Designing a minibinder for the putative hemocin immunity protein from Brucella

Target sequence: MEANGKIGPHQGIELKLMLEGKKPLAKFAADNGITAEQLGDADFAPYVKSGRIKQFTVQKFDGFVEWRIYCLPGEEWRAKLCVLMLEKGDDPYFRNLFDENDLHRIDGALLGYEKSDVEFFIETITKRRMQLTGQSI

Starting binder, 71 residues: ESLIRRLDRYFDEIDPNEPLEVEYEEIEEDEDDNIRTRYYRVRYRGRLYQLIIVRYGSHYPIEFYLREIDE

Predicted structure:
Amino acid sequence: MEANGKIGPHQGIELKLMLEGKKPLAKFAADNGITAEQLGDADFAPYVKSGRIKQFTVQKFDGFVEWRIYCLPGEEWRAKLCVLMLEKGDDPYFRNLFDENDLHRIDGALLGYEKSDVEFFIETITKRRMQLTGQSI
Amino acid sequence: ESLIRRLDRYFDEIDPNEPLEVEYEEIEEDEDDNIRTRYYRVRYRGRLYQLIIVRYGSHYPIEFYLREIDE
């Protein structure tokens, strides 16, 4: 994997890797501030229609964020686990069992990331959050 | 629409008859290791704010920060 040292090591090449059978699942967090082309999933639709790729969606924050989850046929268990984790992500009982970093590690495994890329992400967001100013809303 | 609702909830002021006046500035982007930080200038009820939207790649959490600014 040549993307060591960056978060989202498959960014920009998710569909290519999935069609080659090298990536079992991709997901994208859509919002009003980014087009499908900018986000990276604009070209998935014909493959979803043909059944070469399966799609799942989850809405968050009153529809401000739409999670779009794509998997290869036979990998639906991965997508269903992603959906469960997104739907349960604010449930205190669920979060008592799995902290945020546990979920990131599971997520990375589902996406086909190497463990070092996941740990790099965890370290990176921790440092970035410490640098942000203003009130979280 | 959703951004306006988020601001209204934060300020605890929901008035569908009073339009949000948005001064839309060029988004400054900070790109470091696929983290995109976008800065918006938002005017709400005569006050000016900087809204910061942080995207960690394409599929990690999206975060929102707000601070009041001077013109």

All structures and changes in binding described here are computational predictions, not experimental observations.

The first round swaps Pro61His in the binder's fourth strand and is expected to enhance affinity. Proline rests against the target's His104, while histidine keeps that contact and also reaches Phe121, so the larger aromatic ring may fill this spot better. The binder also resettles, gaining a salt bridge from its Arg6 to the target's Glu100 while its Ser58 and His59 lose hydrogen bonds. This design becomes the running best.

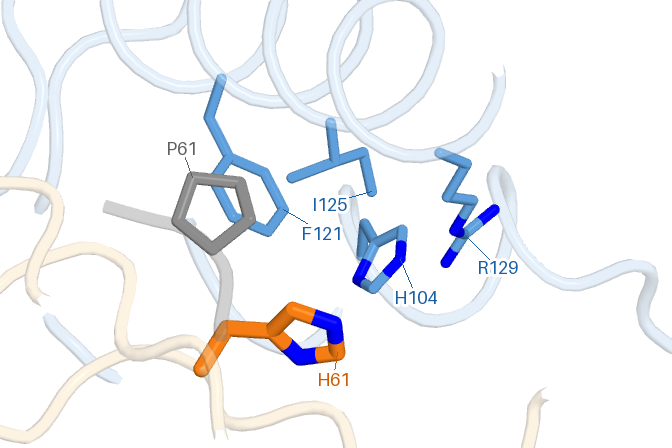
Pro61His near the target's His104 and Phe121, with the old binder overlaid on the new pose, the old side chain gray, the new one orange and target residues blue. These views use one predicted model apiece and draw its polar contacts as dashes; the text counts only contacts that most of the models share.

Round two tries Arg38His in the second strand, and predicted affinity is about the same. Arginine only grazes the target's Asp31, Gly33 and Ile34, and histidine makes no lasting contact, so there seems little to lose. Arg38 stays.

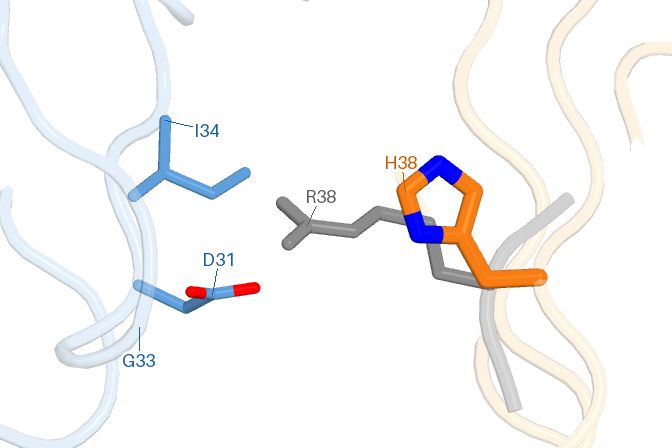
Arg38His beside the target's Asp31, Gly33 and Ile34.

With Pro16Leu and Gly57Ser in round three, the modelled interaction gets stronger. In the binder's helix, Leu16 reaches the target's Phe64, a hydrophobic contact that proline does not make. In a loop, Ser57 hydrogen-bonds to the target's Gln11, which glycine merely brushes. Either swap could account for the gain, and both join the running best.

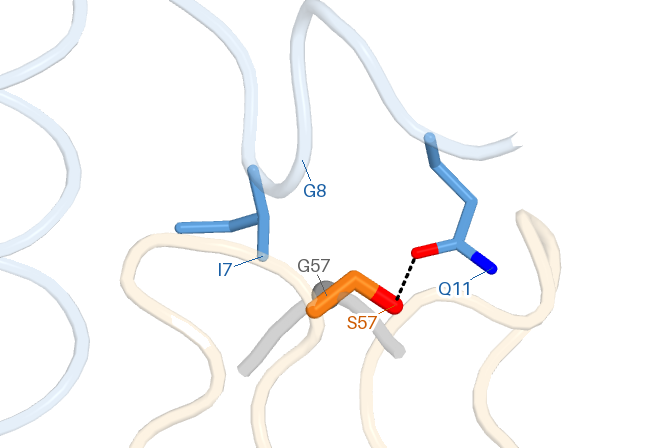
Gly57Ser with the target's Ile7, Gly8 and Gln11.

Round four, Asn17Phe in the helix, is expected to reduce affinity. Asparagine hydrogen-bonds to the backbone of the target's Asp62 and lies against its Phe64. Phenylalanine cannot make that bond and finds no stable contact of its own, and the binder moves, losing its Arg6 salt bridge. A nearby aromatic patch is apparently no guarantee that an added ring will reach it. The swap is dropped.

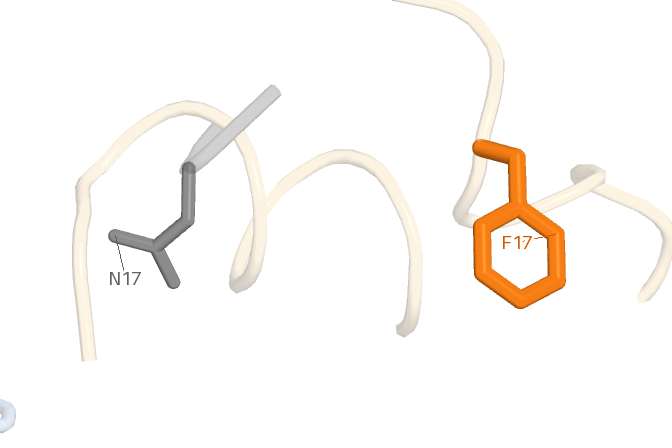
Asn17Phe, with the old binder overlaid on the new pose and no target residue near enough to draw.

The modelled interaction gets weaker with Ile62Met in round five. From the fourth strand, isoleucine lightly touches the target's Asp31 and Val65, and methionine only Asp31. Contacts fade elsewhere too, including that of the binder's Leu16 with the target's Phe64. Branched isoleucine suits strands and may hold this one steadier, so it remains.

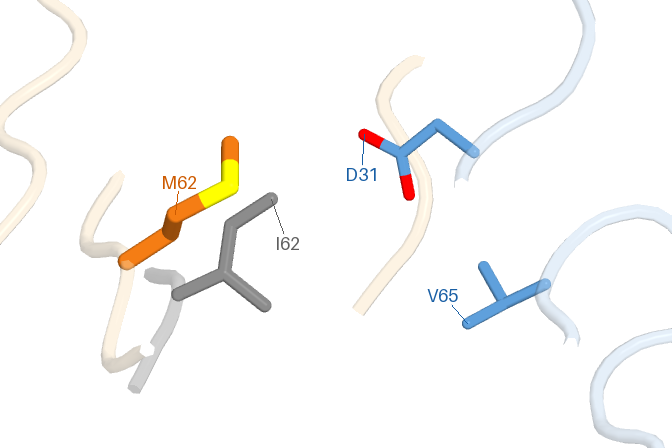
Ile62Met near the target's Asp31 and Val65.

Round six combines Leu7Ile with Val54Pro and is expected to reduce affinity sharply. Binder position 7 has no persistent contact either way, and Pro54 actually sits more firmly against the target's Leu132 than valine does. However, proline lacks the backbone NH used in strand pairing and may distort the third strand. The binder is displaced and again loses its Arg6 salt bridge. The two effects cannot be separated, and neither swap is kept.

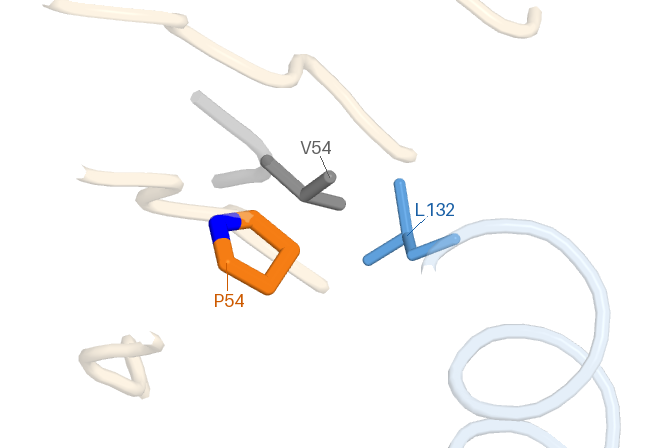
Val54Pro next to the target's Leu132.

Tyr60Thr, in round seven, leaves predicted affinity essentially unchanged. Tyrosine, in the fourth strand, hydrogen-bonds to the target's Glu14 and leans on Lys27, Phe28 and Leu39, whereas threonine just skims Lys27, Trp67 and Tyr113. The ring seems to contribute less than its contacts suggest. The running best keeps Tyr60.

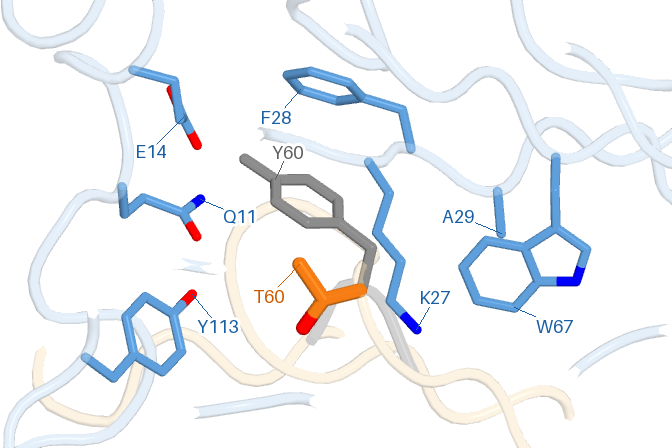
Tyr60Thr among the target's Glu14, Lys27, Phe28, Trp67 and Tyr113.

Round eight brings Pro19Leu, and the modelled interaction gets stronger. Neither side chain holds a contact with the target, so the effect is probably indirect: leucine favors a helix, while proline interrupts its hydrogen bonding. The binder's Leu16 moves from the target's Phe64 to its Phe61, joined there by Asn17, and the binder's Tyr10 reaches the target's Arg95. Leu19 is carried forward.

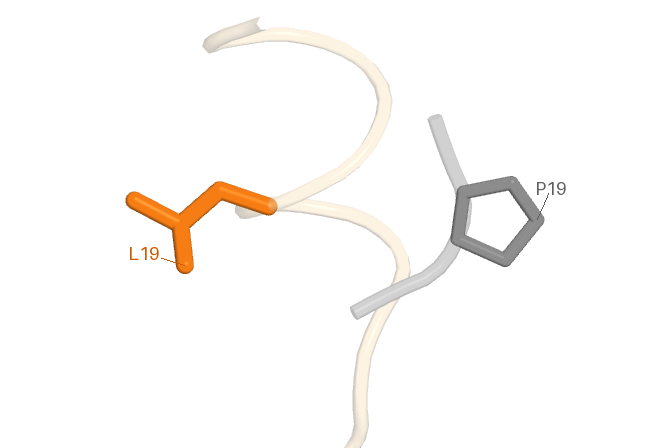
Pro19Leu, with the old binder overlaid on the new pose and no target residue close enough to show.

Asp33Asn, a loop swap in round nine, is expected to reduce affinity. Both residues only brush the target around Lys6 and Ile7, and the binder's Ile53 loses touch with the target's Phe64. These contacts do not clearly explain the result. Asp33 is retained.

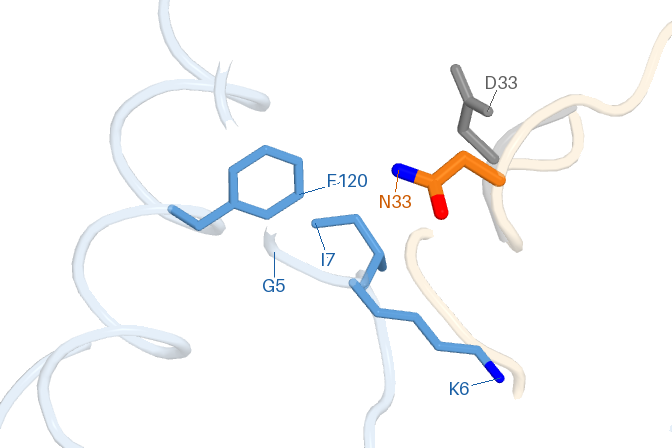
Asp33Asn near the target's Gly5, Lys6, Ile7 and Phe120.

In round ten, Thr37Ser and Glu63Arg make the modelled interaction much weaker. Ser37, in the second strand, gains a hydrogen bond to the target's Arg128. In the fourth strand, Glu63 forms a salt bridge with the target's Arg129 despite lying near Glu100, and arginine pairs with Glu100 instead. The binder's Tyr10, Ile53 and Tyr60 also lose contacts. Placing a positive charge near Arg129 is a plausible cause, though it is not tested alone. Both swaps are discarded.

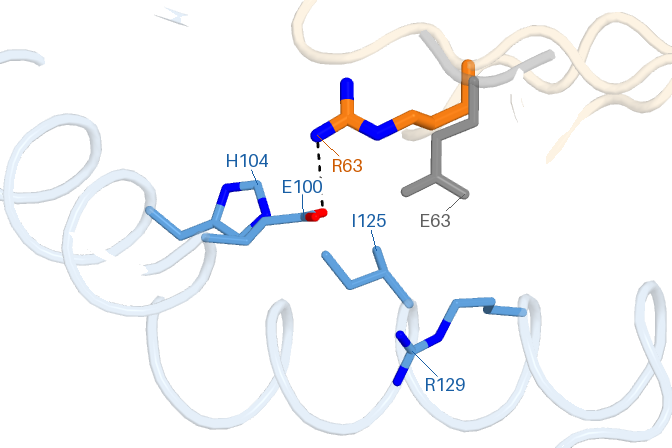
Glu63Arg with the target's Glu100, His104, Ile125 and Arg129.

Predicted affinity holds level with Arg9Ala in round eleven. The arginine, in a loop, makes only glancing contact with the target's Asp90, and alanine settles against the same residue. The positive charge appears dispensable here, but the running best is unchanged.

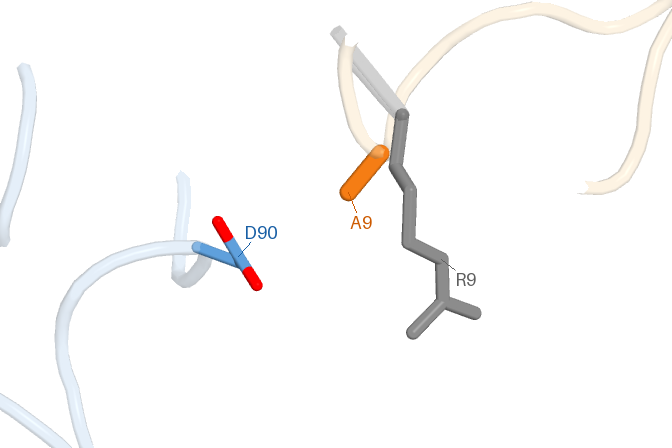
Arg9Ala beside the target's Asp90.

Round twelve pairs Arg55Glu with Tyr56Phe in the third strand and is expected to reduce affinity greatly. Arg55 forms a salt bridge with the target's Asp31, hydrogen-bonds to the Ala29 backbone and lies along Ile34. Glutamate loses all of this, and Asp31 probably repels it. Phe56 keeps the target's Ile125 and adds Thr124, but gives up tyrosine's contacts with Ile7, Phe121 and Arg128. The binder changes position, and either swap may contribute. Neither goes forward.

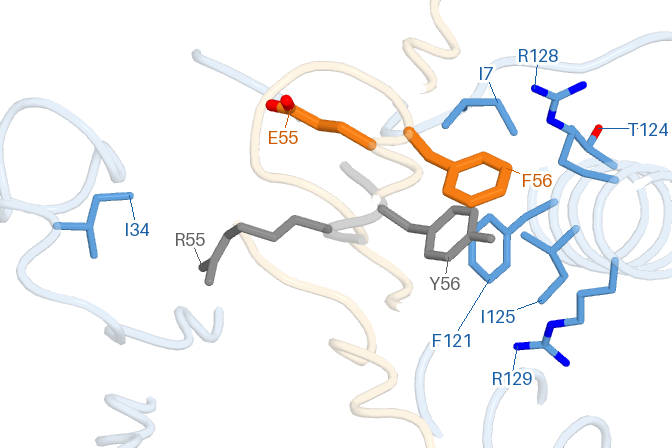
Arg55Glu and Tyr56Phe near the target's Ile7, Ile34, Phe121, Thr124, Ile125 and Arg128.

The modelled interaction gets weaker in round thirteen, with Tyr10Phe and Tyr24Val, both in loops. Tyr10 hydrogen-bonds to the backbone of the target's Gly89 and Asp90 and nestles against Asp91, Pro92 and Arg95. Phenylalanine loses these contacts, perhaps because the hydroxyl is what pins the ring. Val24 loses tyrosine's contact with the target's Phe64, and the binder slides, drawing its Asn17 and Leu20 off the target's Phe61. Both tyrosines stay.

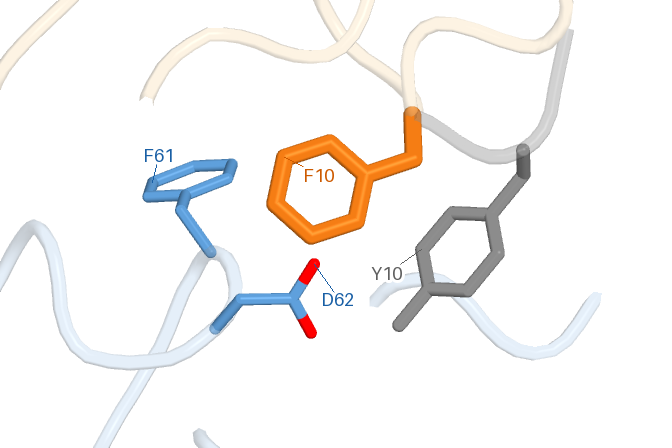
Tyr10Phe, with the old binder overlaid on the new pose and the target's Phe61 and Asp62 drawn.

Round fourteen, Arg55Gln with Tyr60Pro, is expected to reduce affinity by a wide margin. Glutamine preserves the hydrogen bond to the target's Ala29 but loses the Asp31 salt bridge. Pro60 keeps the target's Lys27 and trades Leu111, Tyr113 and Phe121 for Phe28 and Trp67. Both sharply weaker designs that alter position 55 lack its positive charge, which suggests it matters, although proline may also strain the fourth strand. The pair is set aside.

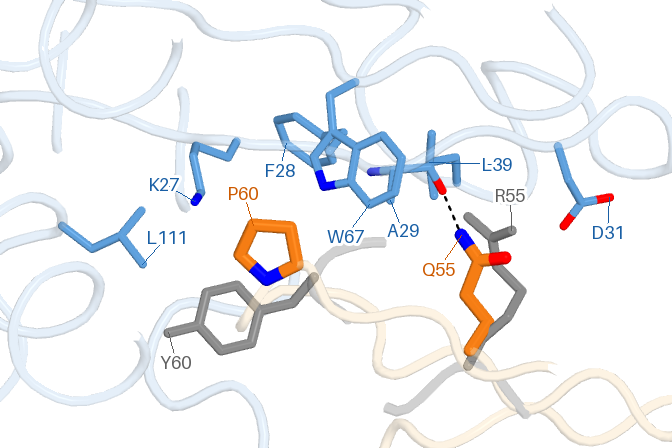
Arg55Gln and Tyr60Pro among the target's Lys27, Phe28, Ala29, Asp31 and Trp67.

With Glu21Asn and Tyr60Gly, round fifteen is expected to enhance affinity. In the helix, Glu21 sits near the target's like-charged Asp62, and asparagine removes that pairing and hydrogen-bonds to the Phe61 backbone. Gly60 replaces the ring's contacts with hydrogen bonds from its own backbone to the target's Lys27 and Trp67, perhaps because it can approach more closely. The binder's Ser58 and His59 also engage the target's Tyr113, but they do so in round fourteen too, so that alone is not enough. The swaps share the credit and enter the running best.

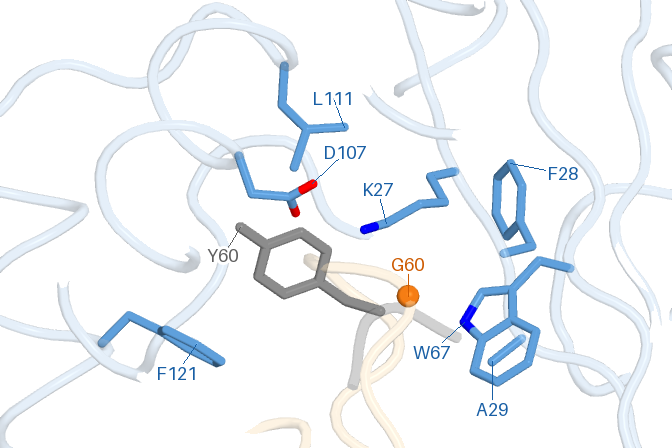
Tyr60Gly near the target's Lys27, Phe28, Trp67 and Leu111.

Round sixteen combines Asp33Asn with Tyr65Phe, and the modelled interaction is about as strong as before. Asn33 now lies against the target's Lys6 and hydrogen-bonds to the Ile7 backbone. Phe65, in the fourth strand, keeps the target's Leu132 and Thr133 and adds Arg129. The binder's Asp32 and Ile35 let go of the target's Arg128, possibly offsetting these gains. Neither swap is adopted.

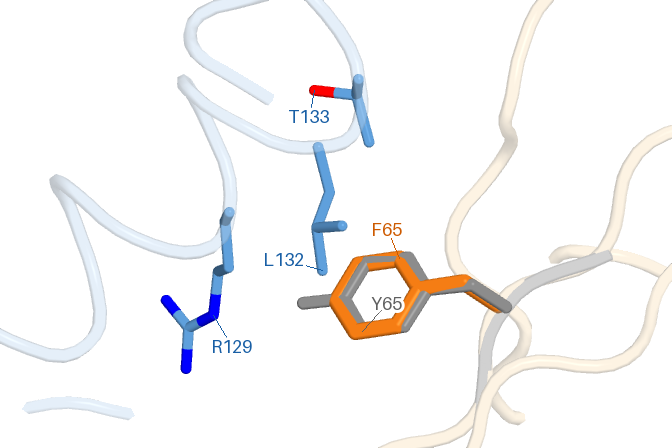
Tyr65Phe against the target's Arg129, Leu132 and Thr133.

Asn17Ser with Asp33Asn, in round seventeen, also has little effect on predicted affinity. Serine touches the target's Phe61 and Asp62 just as asparagine does, suggesting that a small polar residue suffices. Asn33 again bonds to the target's Ile7, and the salt bridge from the binder's Asp32 to Arg128 again disappears. The running best stands.

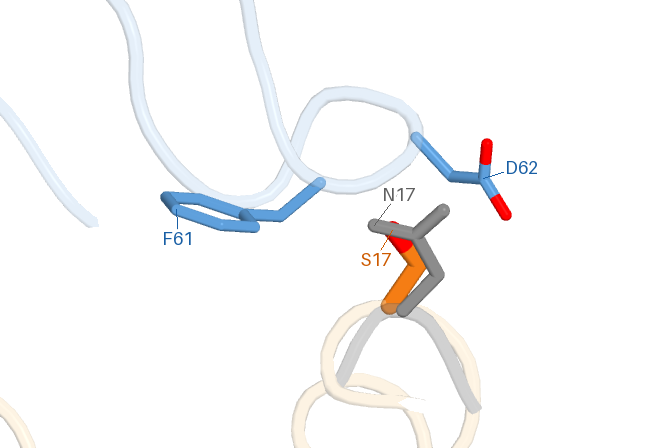
Asn17Ser beside the target's Phe61 and Asp62.

The overall best comes from round fifteen and carries Pro16Leu, Pro19Leu, Glu21Asn, Gly57Ser, Tyr60Gly and Pro61His. It has a confidently modelled interface and is predicted to bind far more strongly than the starting design.

Final binder: ESLIRRLDRYFDEIDLNELLNVEYEEIEEDEDDNIRTRYYRVRYRGRLYQLIIVRYSSHGHIEFYLREIDE

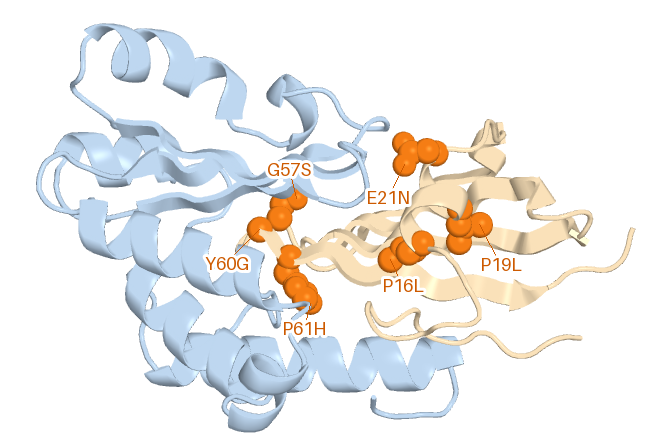
The final complex, with the target pale blue, the binder pale orange and side chains that differ from the start as orange spheres.

Against this target, the predictions favor a helix that presents leucines at binder positions 16 and 20 to the target's Phe61 and Phe64, supported by leucine over proline at 19, a small polar residue at 17 and neutral asparagine at 21. Along the strands, they favor Arg55 facing the target's Asp31, Glu63 facing its Arg129, Tyr56 and His61 around its Phe121, isoleucine at 62 and an aromatic ring at 65 against its Leu132. Position 60 needs no ring, and glycine there offers backbone hydrogen bonds. In the loops, the favored design has Tyr10 bonded to the target's backbone and serine at 57.

The predictions argue against phenylalanine at 17 and methionine at 62, and show no benefit from asparagine at 33. With less certainty, since these swaps come in pairs, they also discourage strand prolines at 54 and 60, removing the charge at 55, reversing it at 63, and replacing the tyrosines at 10, 24 and 56.